Q: The target is an NTF2-related export protein from Coccoidea, possibly a single domain of it: MFSNRKDQVAANKLESSHELSLAEEFVQVYFDKLDKQQYPTVSRLYLPDALLVWNGIATSGADKIQQFLSQLPPSSHTIMSIDSQRMQENASGNKSFLIQIGGVVRYKDYSSKQFFQTFFTTMTEGKYKITVDHYRCLGGTP

The starting binder is a nanobody, numbered sequentially along its chain: QVQLVESGGGLVQAGGSLRLSCAASGSSLRYKTVGWYRQAPGKQRELVAAITDDGSTDYADSVKGRFTLSRDNAKNTVYLQMNSLKPEDTAVYYCNVSFVEDYWGQGTQVTVSS

Predicted structure:
């Protein structure tokens, strides 16, 4: 009898549907802006004190993150997977989320590479913002 | 390319009713803070009614009991039912969605005559 398993799958799908729906929309906005080289707009998706770790290079603060991203070659990301889950609320009581992304990136004049990205996000003052961003582009940096 | 289109405004006699609609494209209104604001001539824009991302609703004191906010996720639309309208409700009404940024519609005029 598999009815308990089907009920479990349906329940899990409903819960992840909420977090996944927000994550999919956010990820679409993020890479649309990034791959169109709209770096000031990308910067506004980070909290002012956010942390980016890009292939092991740490950059702290939205302004510094903007400067770092603007120095990379133009990119085109193809998203192949998105997973998301809700995390425990932070000390301020704000909802927090984890987003895990897998796919392929092509930097101008380089061959395509696999990438993985993890966002930690929070909903603060009605806005969905990045607190921590970990990015890995396999096969070396451009 | 989030677009919000308000409709349903117009001229109505005091004591009458109107229903405003805010239809969204390029963004789902589900699970987001969606609100109606209004701005009367010479005044600051003020919150009229909102539904937060957790489903809680809030109404300005001046409209409690007269206005009802509802959300139709299947049509990606939010409605503001305005009953017992008064001349002081005259304003441009704006729809707002808050998620990555604040997104605003163009506004719809509501005019309540005595």
């Amino acid at each position: 009898m598999f009815s308990n398993r089907k009920d479990q799958v349906a329940a899990n799908k409903l819960e992840s549907s909420h977090e996944l729906s927000l994550a999919e929309e956010f990820v679409q906005v993020y890479f649309d802006k990034l791959d169109k080289q709209q770096y000031p707009t990308v910067s506004r998706l980070y909290l002012p004190d956010a942390l980016l770790v890009w292939n092991g290079i740490a950059t702290s603060g939205a302004d510094k993150i903007q400067q770092f991203l603007s120095q990379l070659p133009p990119s085109s990301h193809t998203i192949m997977s998105i997973d998301s889950q809700r995390m425990q609320e932070n000390a301020s009581g704000n909802k927090s989320f984890l987003i895990q992304i897998g796919g392929v990136v092509r930097y101008k004049d380089y061959s395509s590479k696999q990438f993985f990205q993890t966002f930690f996000t929070t909903m603060t003052e009605g806005k969905y913002k990045i607190t921590v961003d970990h990015y890995r582009c396999l096969g070396g940096t451009p | 390319q989030v677009q919000l289109v308000e409709s349903g405004g117009g001229l109505v006699q005091a004591g009458g009713s109107l229903r405003l609609s805010c239809a969204a494209s390029g963004s789902s209104l589900r699970y987001k803070t969606v609100g109606w604001y209004r701005q009367a001539p010479g005044k600051q824009r003020e919150l009229v009614a909102a539904i937060t991302d957790d489903g809680s609703t809030d109404y300005a004191d001046s409209v409690k009991g007269r206005f009802t906010l509802s959300r139709d996720n299947a049509k990606n639309t939010v409605y503001l039912q305005m009953n017992s309208l008064k001349p002081e409700d005259t304003a441009v009404y704006y729809c707002n969605v808050s998620f990555v940024e604040d997104y605003w519609g163009q506004g719809t005029q509501v005019t309540v005559s005595s």

How does it sit?

A: All structures and binding outcomes here are predictions, with no measured affinities behind them. In the binder's CDR1, Ser27 hydrogen-bonds to the target's Glu25, Lys32 forms a salt bridge with that glutamate, and Tyr31 rests on His18 and Leu22. In CDR2, Asp53 pairs with the target's Lys95.

In CDR3, Ser98 hydrogen-bonds to the backbone of the target's Gly126. Phe99 lies against the target's Leu22, Glu25, Met123 and Tyr128, bonding backbone to backbone with the last. Val100 touches the target's Phe26 and Val29, and Asp102 pairs with its Lys127. Each round modifies the template, meaning the best binder so far.

Q: Could Ser98Val give the binder a tighter hold on the target?

A: Yes, a tighter hold is predicted. Valine trades the hydrogen bond for packing against the target's Gly126 and Lys127. The binder's Phe99 leaves Met123, but Val100 gains contact with the target's Leu45 and a backbone hydrogen bond to Lys129. Valine favors extended backbones, which may help seat CDR3 along the target's strand. This becomes the template.

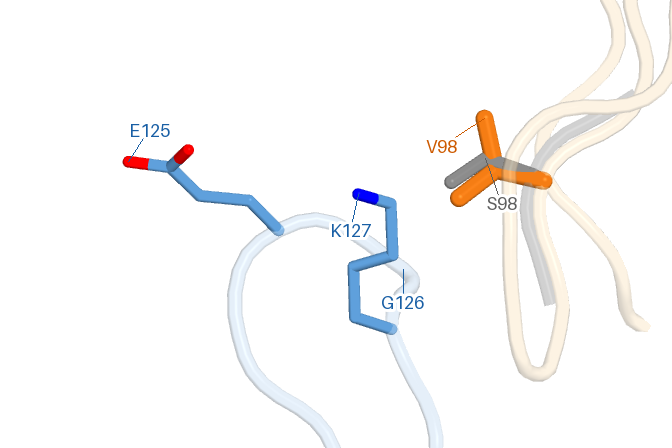
Ser98Val beside Glu125, Gly126 and Lys127, with the old side chain gray, the new one orange and target residues blue. In every panel, a dashed line is a polar contact in that particular model; the text follows the consensus of the predictions, so the two can differ.

Q: Is the Val100Pro variant a weaker or stronger partner?

A: Much weaker, by prediction. Proline touches the target's Phe26 and Val29 but loses Leu45 and the bond to Lys129, while the binder's Phe99 loses its bond to Tyr128. Proline's rigid ring and missing amide hydrogen probably disrupt backbone pairing, despite a new salt bridge from the binder's Glu101 to the target's Lys33.

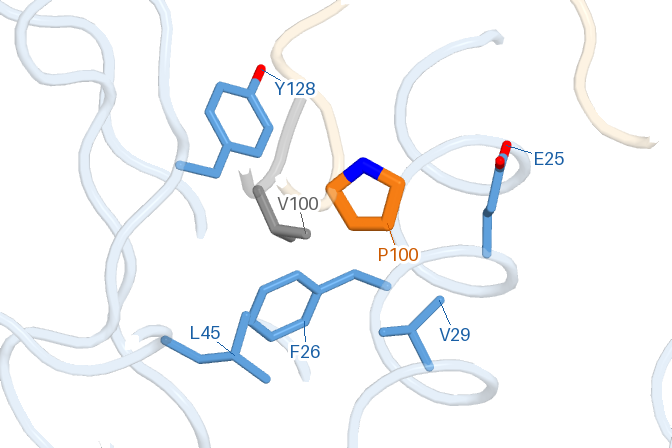
Val100Pro near the target's Phe26, Val29, Leu45 and Tyr128.

Q: Do Ser28Tyr and Phe99Asn together weaken binding?

A: Yes, predicted binding is far weaker, with no reliable placement on the target. In the template, Ser28's backbone bonds to the target's Glu25, and Phe99 nestles among Leu22, Glu25, Phe26 and Tyr128. Small, polar asparagine seems ill suited there, though either substitution could be responsible.

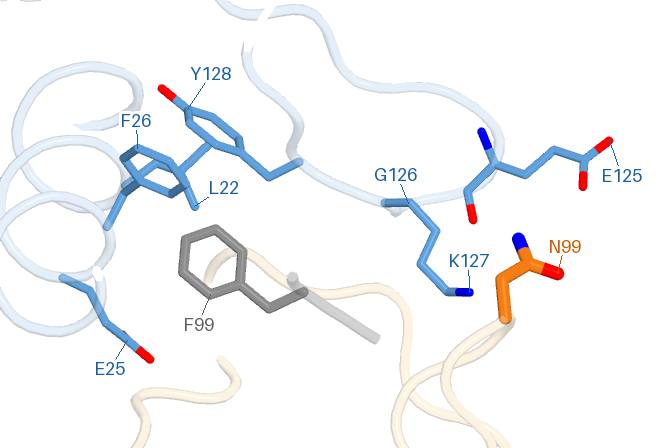
Phe99Asn laid onto the template's pose, near the target's Leu22, Phe26 and Tyr128.

Q: Is Tyr31Arg predicted to improve on the template?

A: No, it is a large step backward. Arginine keeps tyrosine's contact with the target's His18 and adds Leu22, but brings positive charge near Arg86 and Lys95. Repulsion may be the cost. The binder's Arg30 picks up His18, while Val100 loses its bond to Lys129.

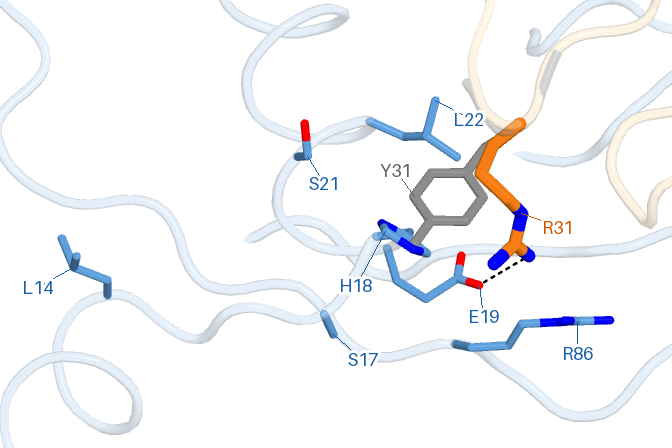
Tyr31Arg near the target's His18, Leu22 and Arg86.

Q: Where does Tyr31Glu stand relative to the template?

A: About level in predicted binding. Glutamate gives up packing on the target's His18 and forms salt bridges with Arg86 and Lys95, but also approaches the negative Glu19. Packing shifts around CDR3 too, and the gains and losses may cancel. Tyr31 stays.

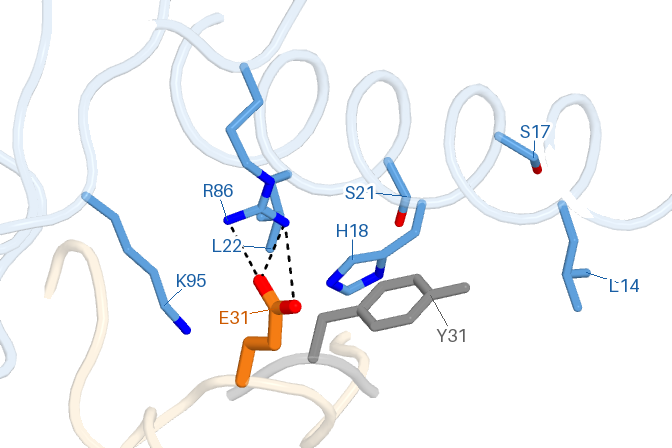
Tyr31Glu near the target's His18, Arg86 and Lys95.

Q: Could Asp102Phe tighten the hold?

A: No, the modelled hold is looser. Phenylalanine lies against the target's Lys127 but cannot make aspartate's salt bridge, suggesting that charge pairing is worth more here than nonpolar contact.

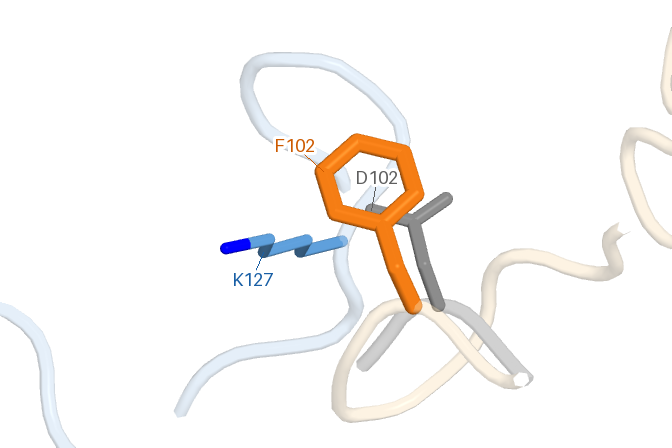
Asp102Phe beside the target's Lys127.

Q: Does combining Ser28Arg and Lys32Ser make a weaker or stronger partner?

A: A much weaker one is predicted, without a dependable pose. The template's Lys32 leans on the target's Leu22 and pairs with Glu25, and serine has neither its reach nor its charge. Ser28 also contacts Glu25, however, and this round cannot separate the substitutions.

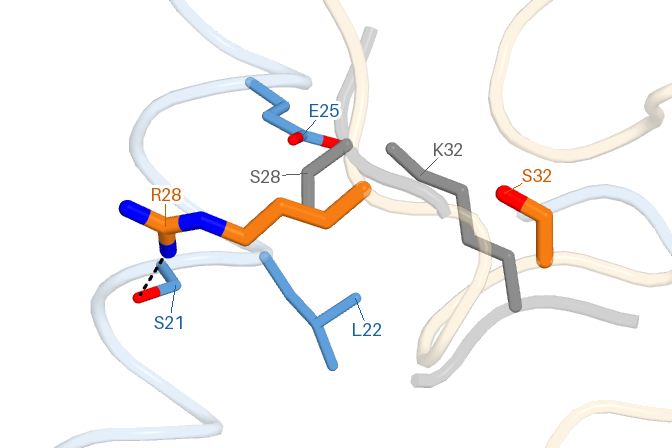
Ser28Arg and Lys32Ser near the target's Ser21, Leu22 and Glu25.

Q: Does Glu101Met weaken binding?

A: Yes, greatly, in the prediction. Glutamate only grazes the target's Lys127, whereas methionine packs against Val29 and Thr41. Meanwhile the binder's Phe99 swaps Phe26 for Met123, and Val100 loses Leu45 and its bond to Lys129. The new contact may pull CDR3 out of position.

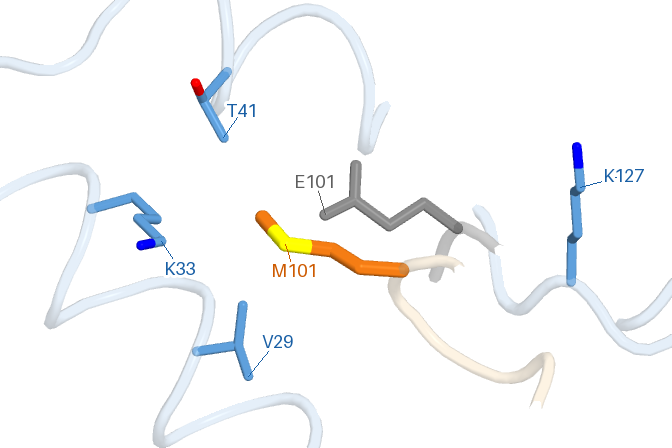
Glu101Met near the target's Val29, Thr41 and Lys127.

Q: Is Lys32Asp predicted to be an improvement?

A: No, it is a major setback, with no trustworthy pose. A short, negative side chain replaces the lysine that pairs with the target's Glu25, plausibly turning attraction into repulsion.

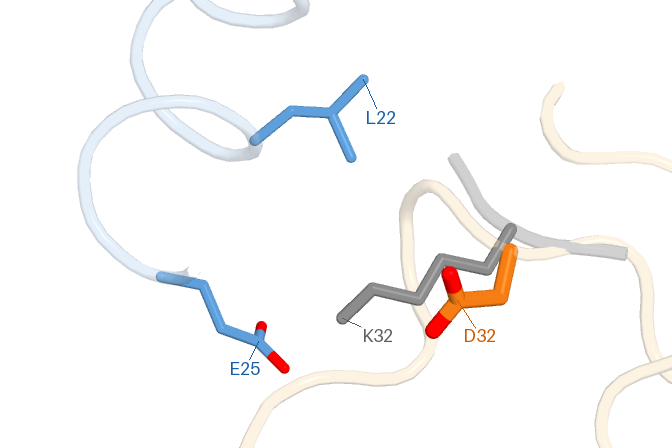
Lys32Asp laid onto the template's pose, beside the target's Leu22 and Glu25.

Q: Where does Val98His with Phe99Tyr stand?

A: Far behind the template in predicted binding, and its placement is uncertain. Histidine could crowd the target's Gly126 and Lys127, where valine fits, or tyrosine's hydroxyl could suit the largely nonpolar site around Leu22 and Phe26 poorly. Neither is tested alone.

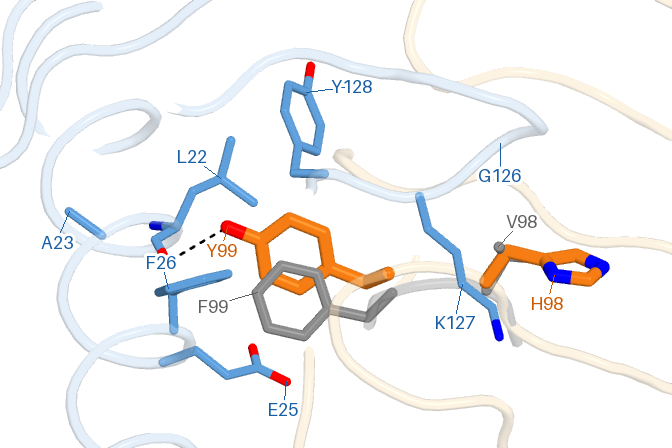
Val98His and Phe99Tyr near the target's Leu22, Phe26, Gly126, Lys127 and Tyr128.

Q: Could Tyr31Ser give a tighter hold?

A: No, the predicted hold stays similar, so the template stands. Serine only brushes the target's His18, Leu22 and Met123. The binder's Arg30 now packs against and hydrogen-bonds to His18, perhaps making up for the missing ring.

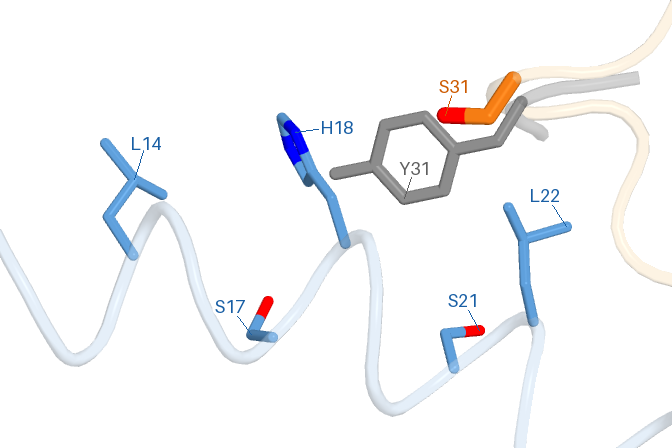
Tyr31Ser near the target's His18, Ser21 and Leu22.

Q: Is the variant with Tyr31Arg and Asp53Ser weaker or stronger?

A: Far weaker, the prediction says, with no convincing pose. Serine cannot keep Asp53's salt bridge to the target's Lys95, but Tyr31Arg is already very costly alone, so serine's share is unknown.

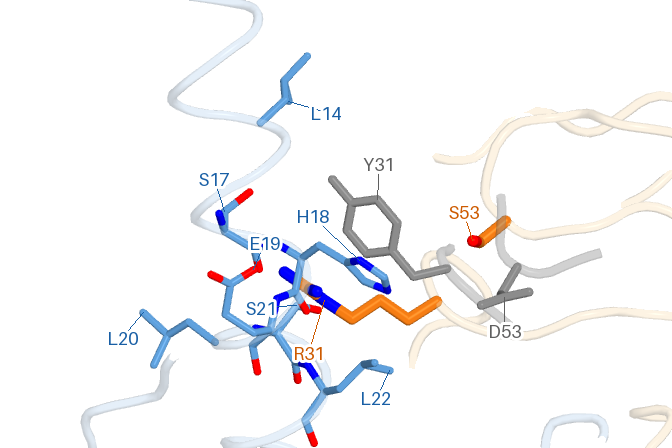
Tyr31Arg and Asp53Ser laid onto the template's pose, near the target's His18, Glu19 and Leu22.

Q: Does Lys32Arg make the binder weaker?

A: Yes, it is computed to be much weaker and finds no reliable pose. Positive charge alone appears insufficient. Lysine's slimmer tip may fit by the target's Leu22 and Glu25 where arginine's broad one cannot.

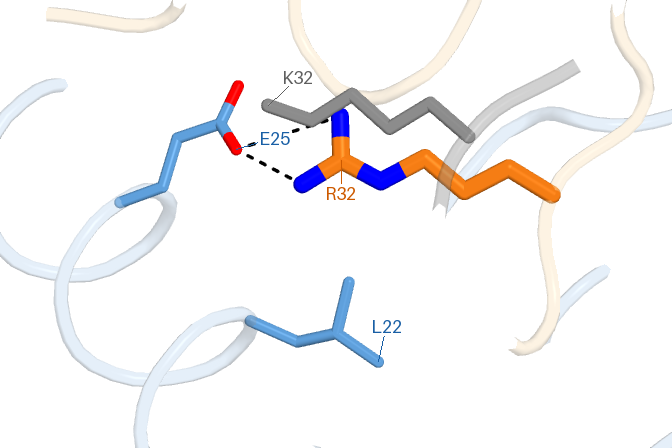
Lys32Arg beside the target's Leu22 and Glu25.

Q: Are Ser28Arg and Asp54Glu together predicted to beat the template?

A: Yes, they are an improvement. In place of serine's backbone bond to the target's Glu25, Arg28 hydrogen-bonds to Ser21 and forms a salt bridge with Glu24. The longer Glu54 packs against and pairs with the target's Lys95, which aspartate scarcely reaches. Both enter the template. Since Arg28 is acceptable here, Lys32Ser is the likelier cause of the earlier pair's drop.

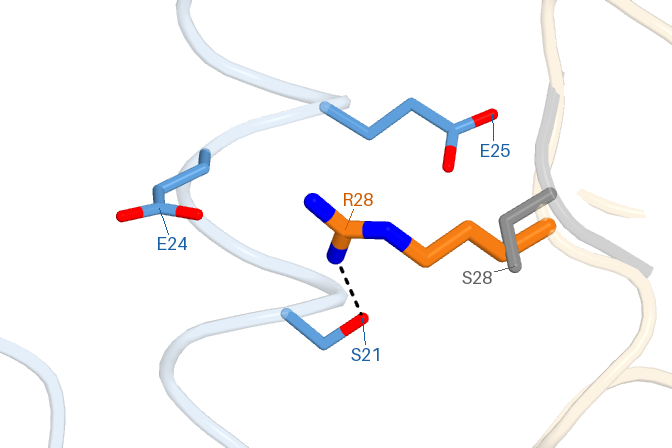
Ser28Arg beside the target's Ser21, Glu24 and Glu25.

Q: Where does Lys32Val stand against the new template?

A: Far behind in predicted binding, with no settled pose. Valine is nonpolar, like the stem of lysine that leans on the target's Leu22, but it is short and cannot pair with Glu25. The site seems to need lysine's length, shape and charge together.

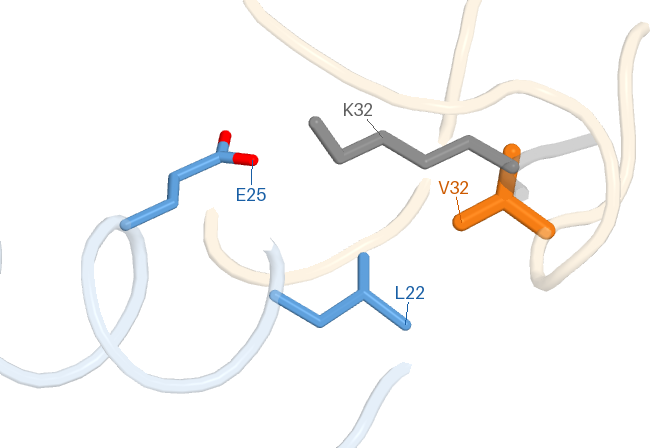
Lys32Val beside the target's Leu22 and Glu25.

Q: Could the reversion Glu54Asp tighten the hold?

A: No, the predicted hold stays similar, although the salt bridge to the target's Lys95 disappears. This isolates Ser28Arg as the apparent source of the pair's gain. Glu54 may add little because the binder's Asp53 already pairs with Lys95, but it stays.

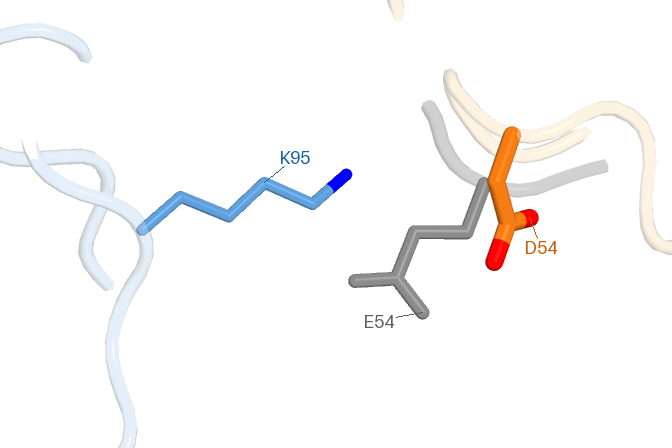
Glu54Asp beside the target's Lys95.

Q: Is the Tyr31Val variant a weaker or stronger partner?

A: Much weaker, as modelled. Tyrosine rests on the target's His18 and Ser21 in this template, and valine keeps only His18. The binder's Asp53 also loses contact with Met123. These small changes do not explain so large a drop, given that serine is tolerated in the previous template.

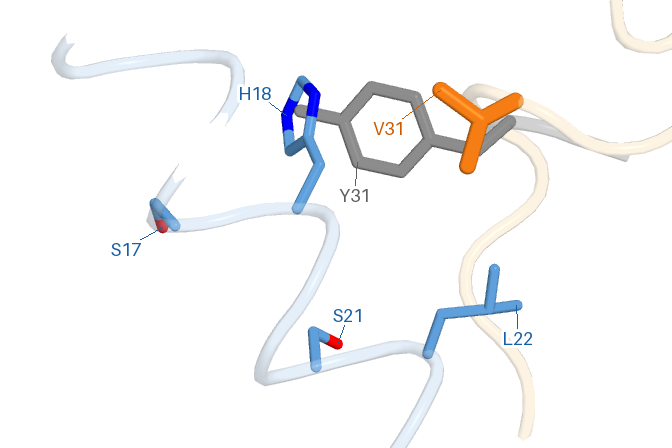
Tyr31Val near the target's His18, Ser21 and Leu22.

Q: Which design is best overall?

A: The one carrying Ser28Arg, Asp54Glu and Ser98Val. It is predicted to bind far better than the start, with moderate confidence in its interface. Its sequence is: QVQLVESGGGLVQAGGSLRLSCAASGSRLRYKTVGWYRQAPGKQRELVAAITDEGSTDYADSVKGRFTLSRDNAKNTVYLQMNSLKPEDTAVYYCNVVFVEDYWGQGTQVTVSS

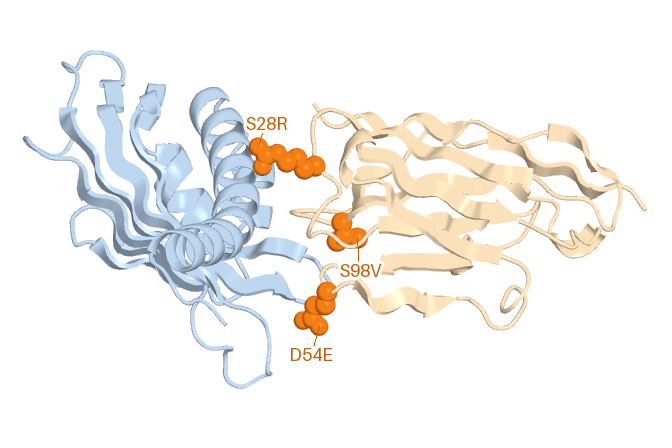
The whole final complex, with the target pale blue, the binder pale orange and the side chains of Arg28, Glu54 and Val98 as orange spheres.

Q: What does this target want from a binder?

A: The predictions favor a CDR3 that pairs its backbone with the target's Tyr128 and Lys129, with Val98, Phe99 and Val100 supplying nonpolar packing and Asp102 meeting the target's Lys127. They disfavor proline at 100, methionine at 101 and phenylalanine at 102. Phe99 looks central, though it is never changed alone.

In CDR1, they favor Arg28 for the target's Ser21 and Glu24, and specifically lysine at 32 for its Leu22 and Glu25, since even arginine fares badly there. Position 31 accepts tyrosine, glutamate or serine, but arginine and valine are best avoided. In CDR2, Asp53 supplies an acidic partner for the target's Lys95, and either acid serves at 54.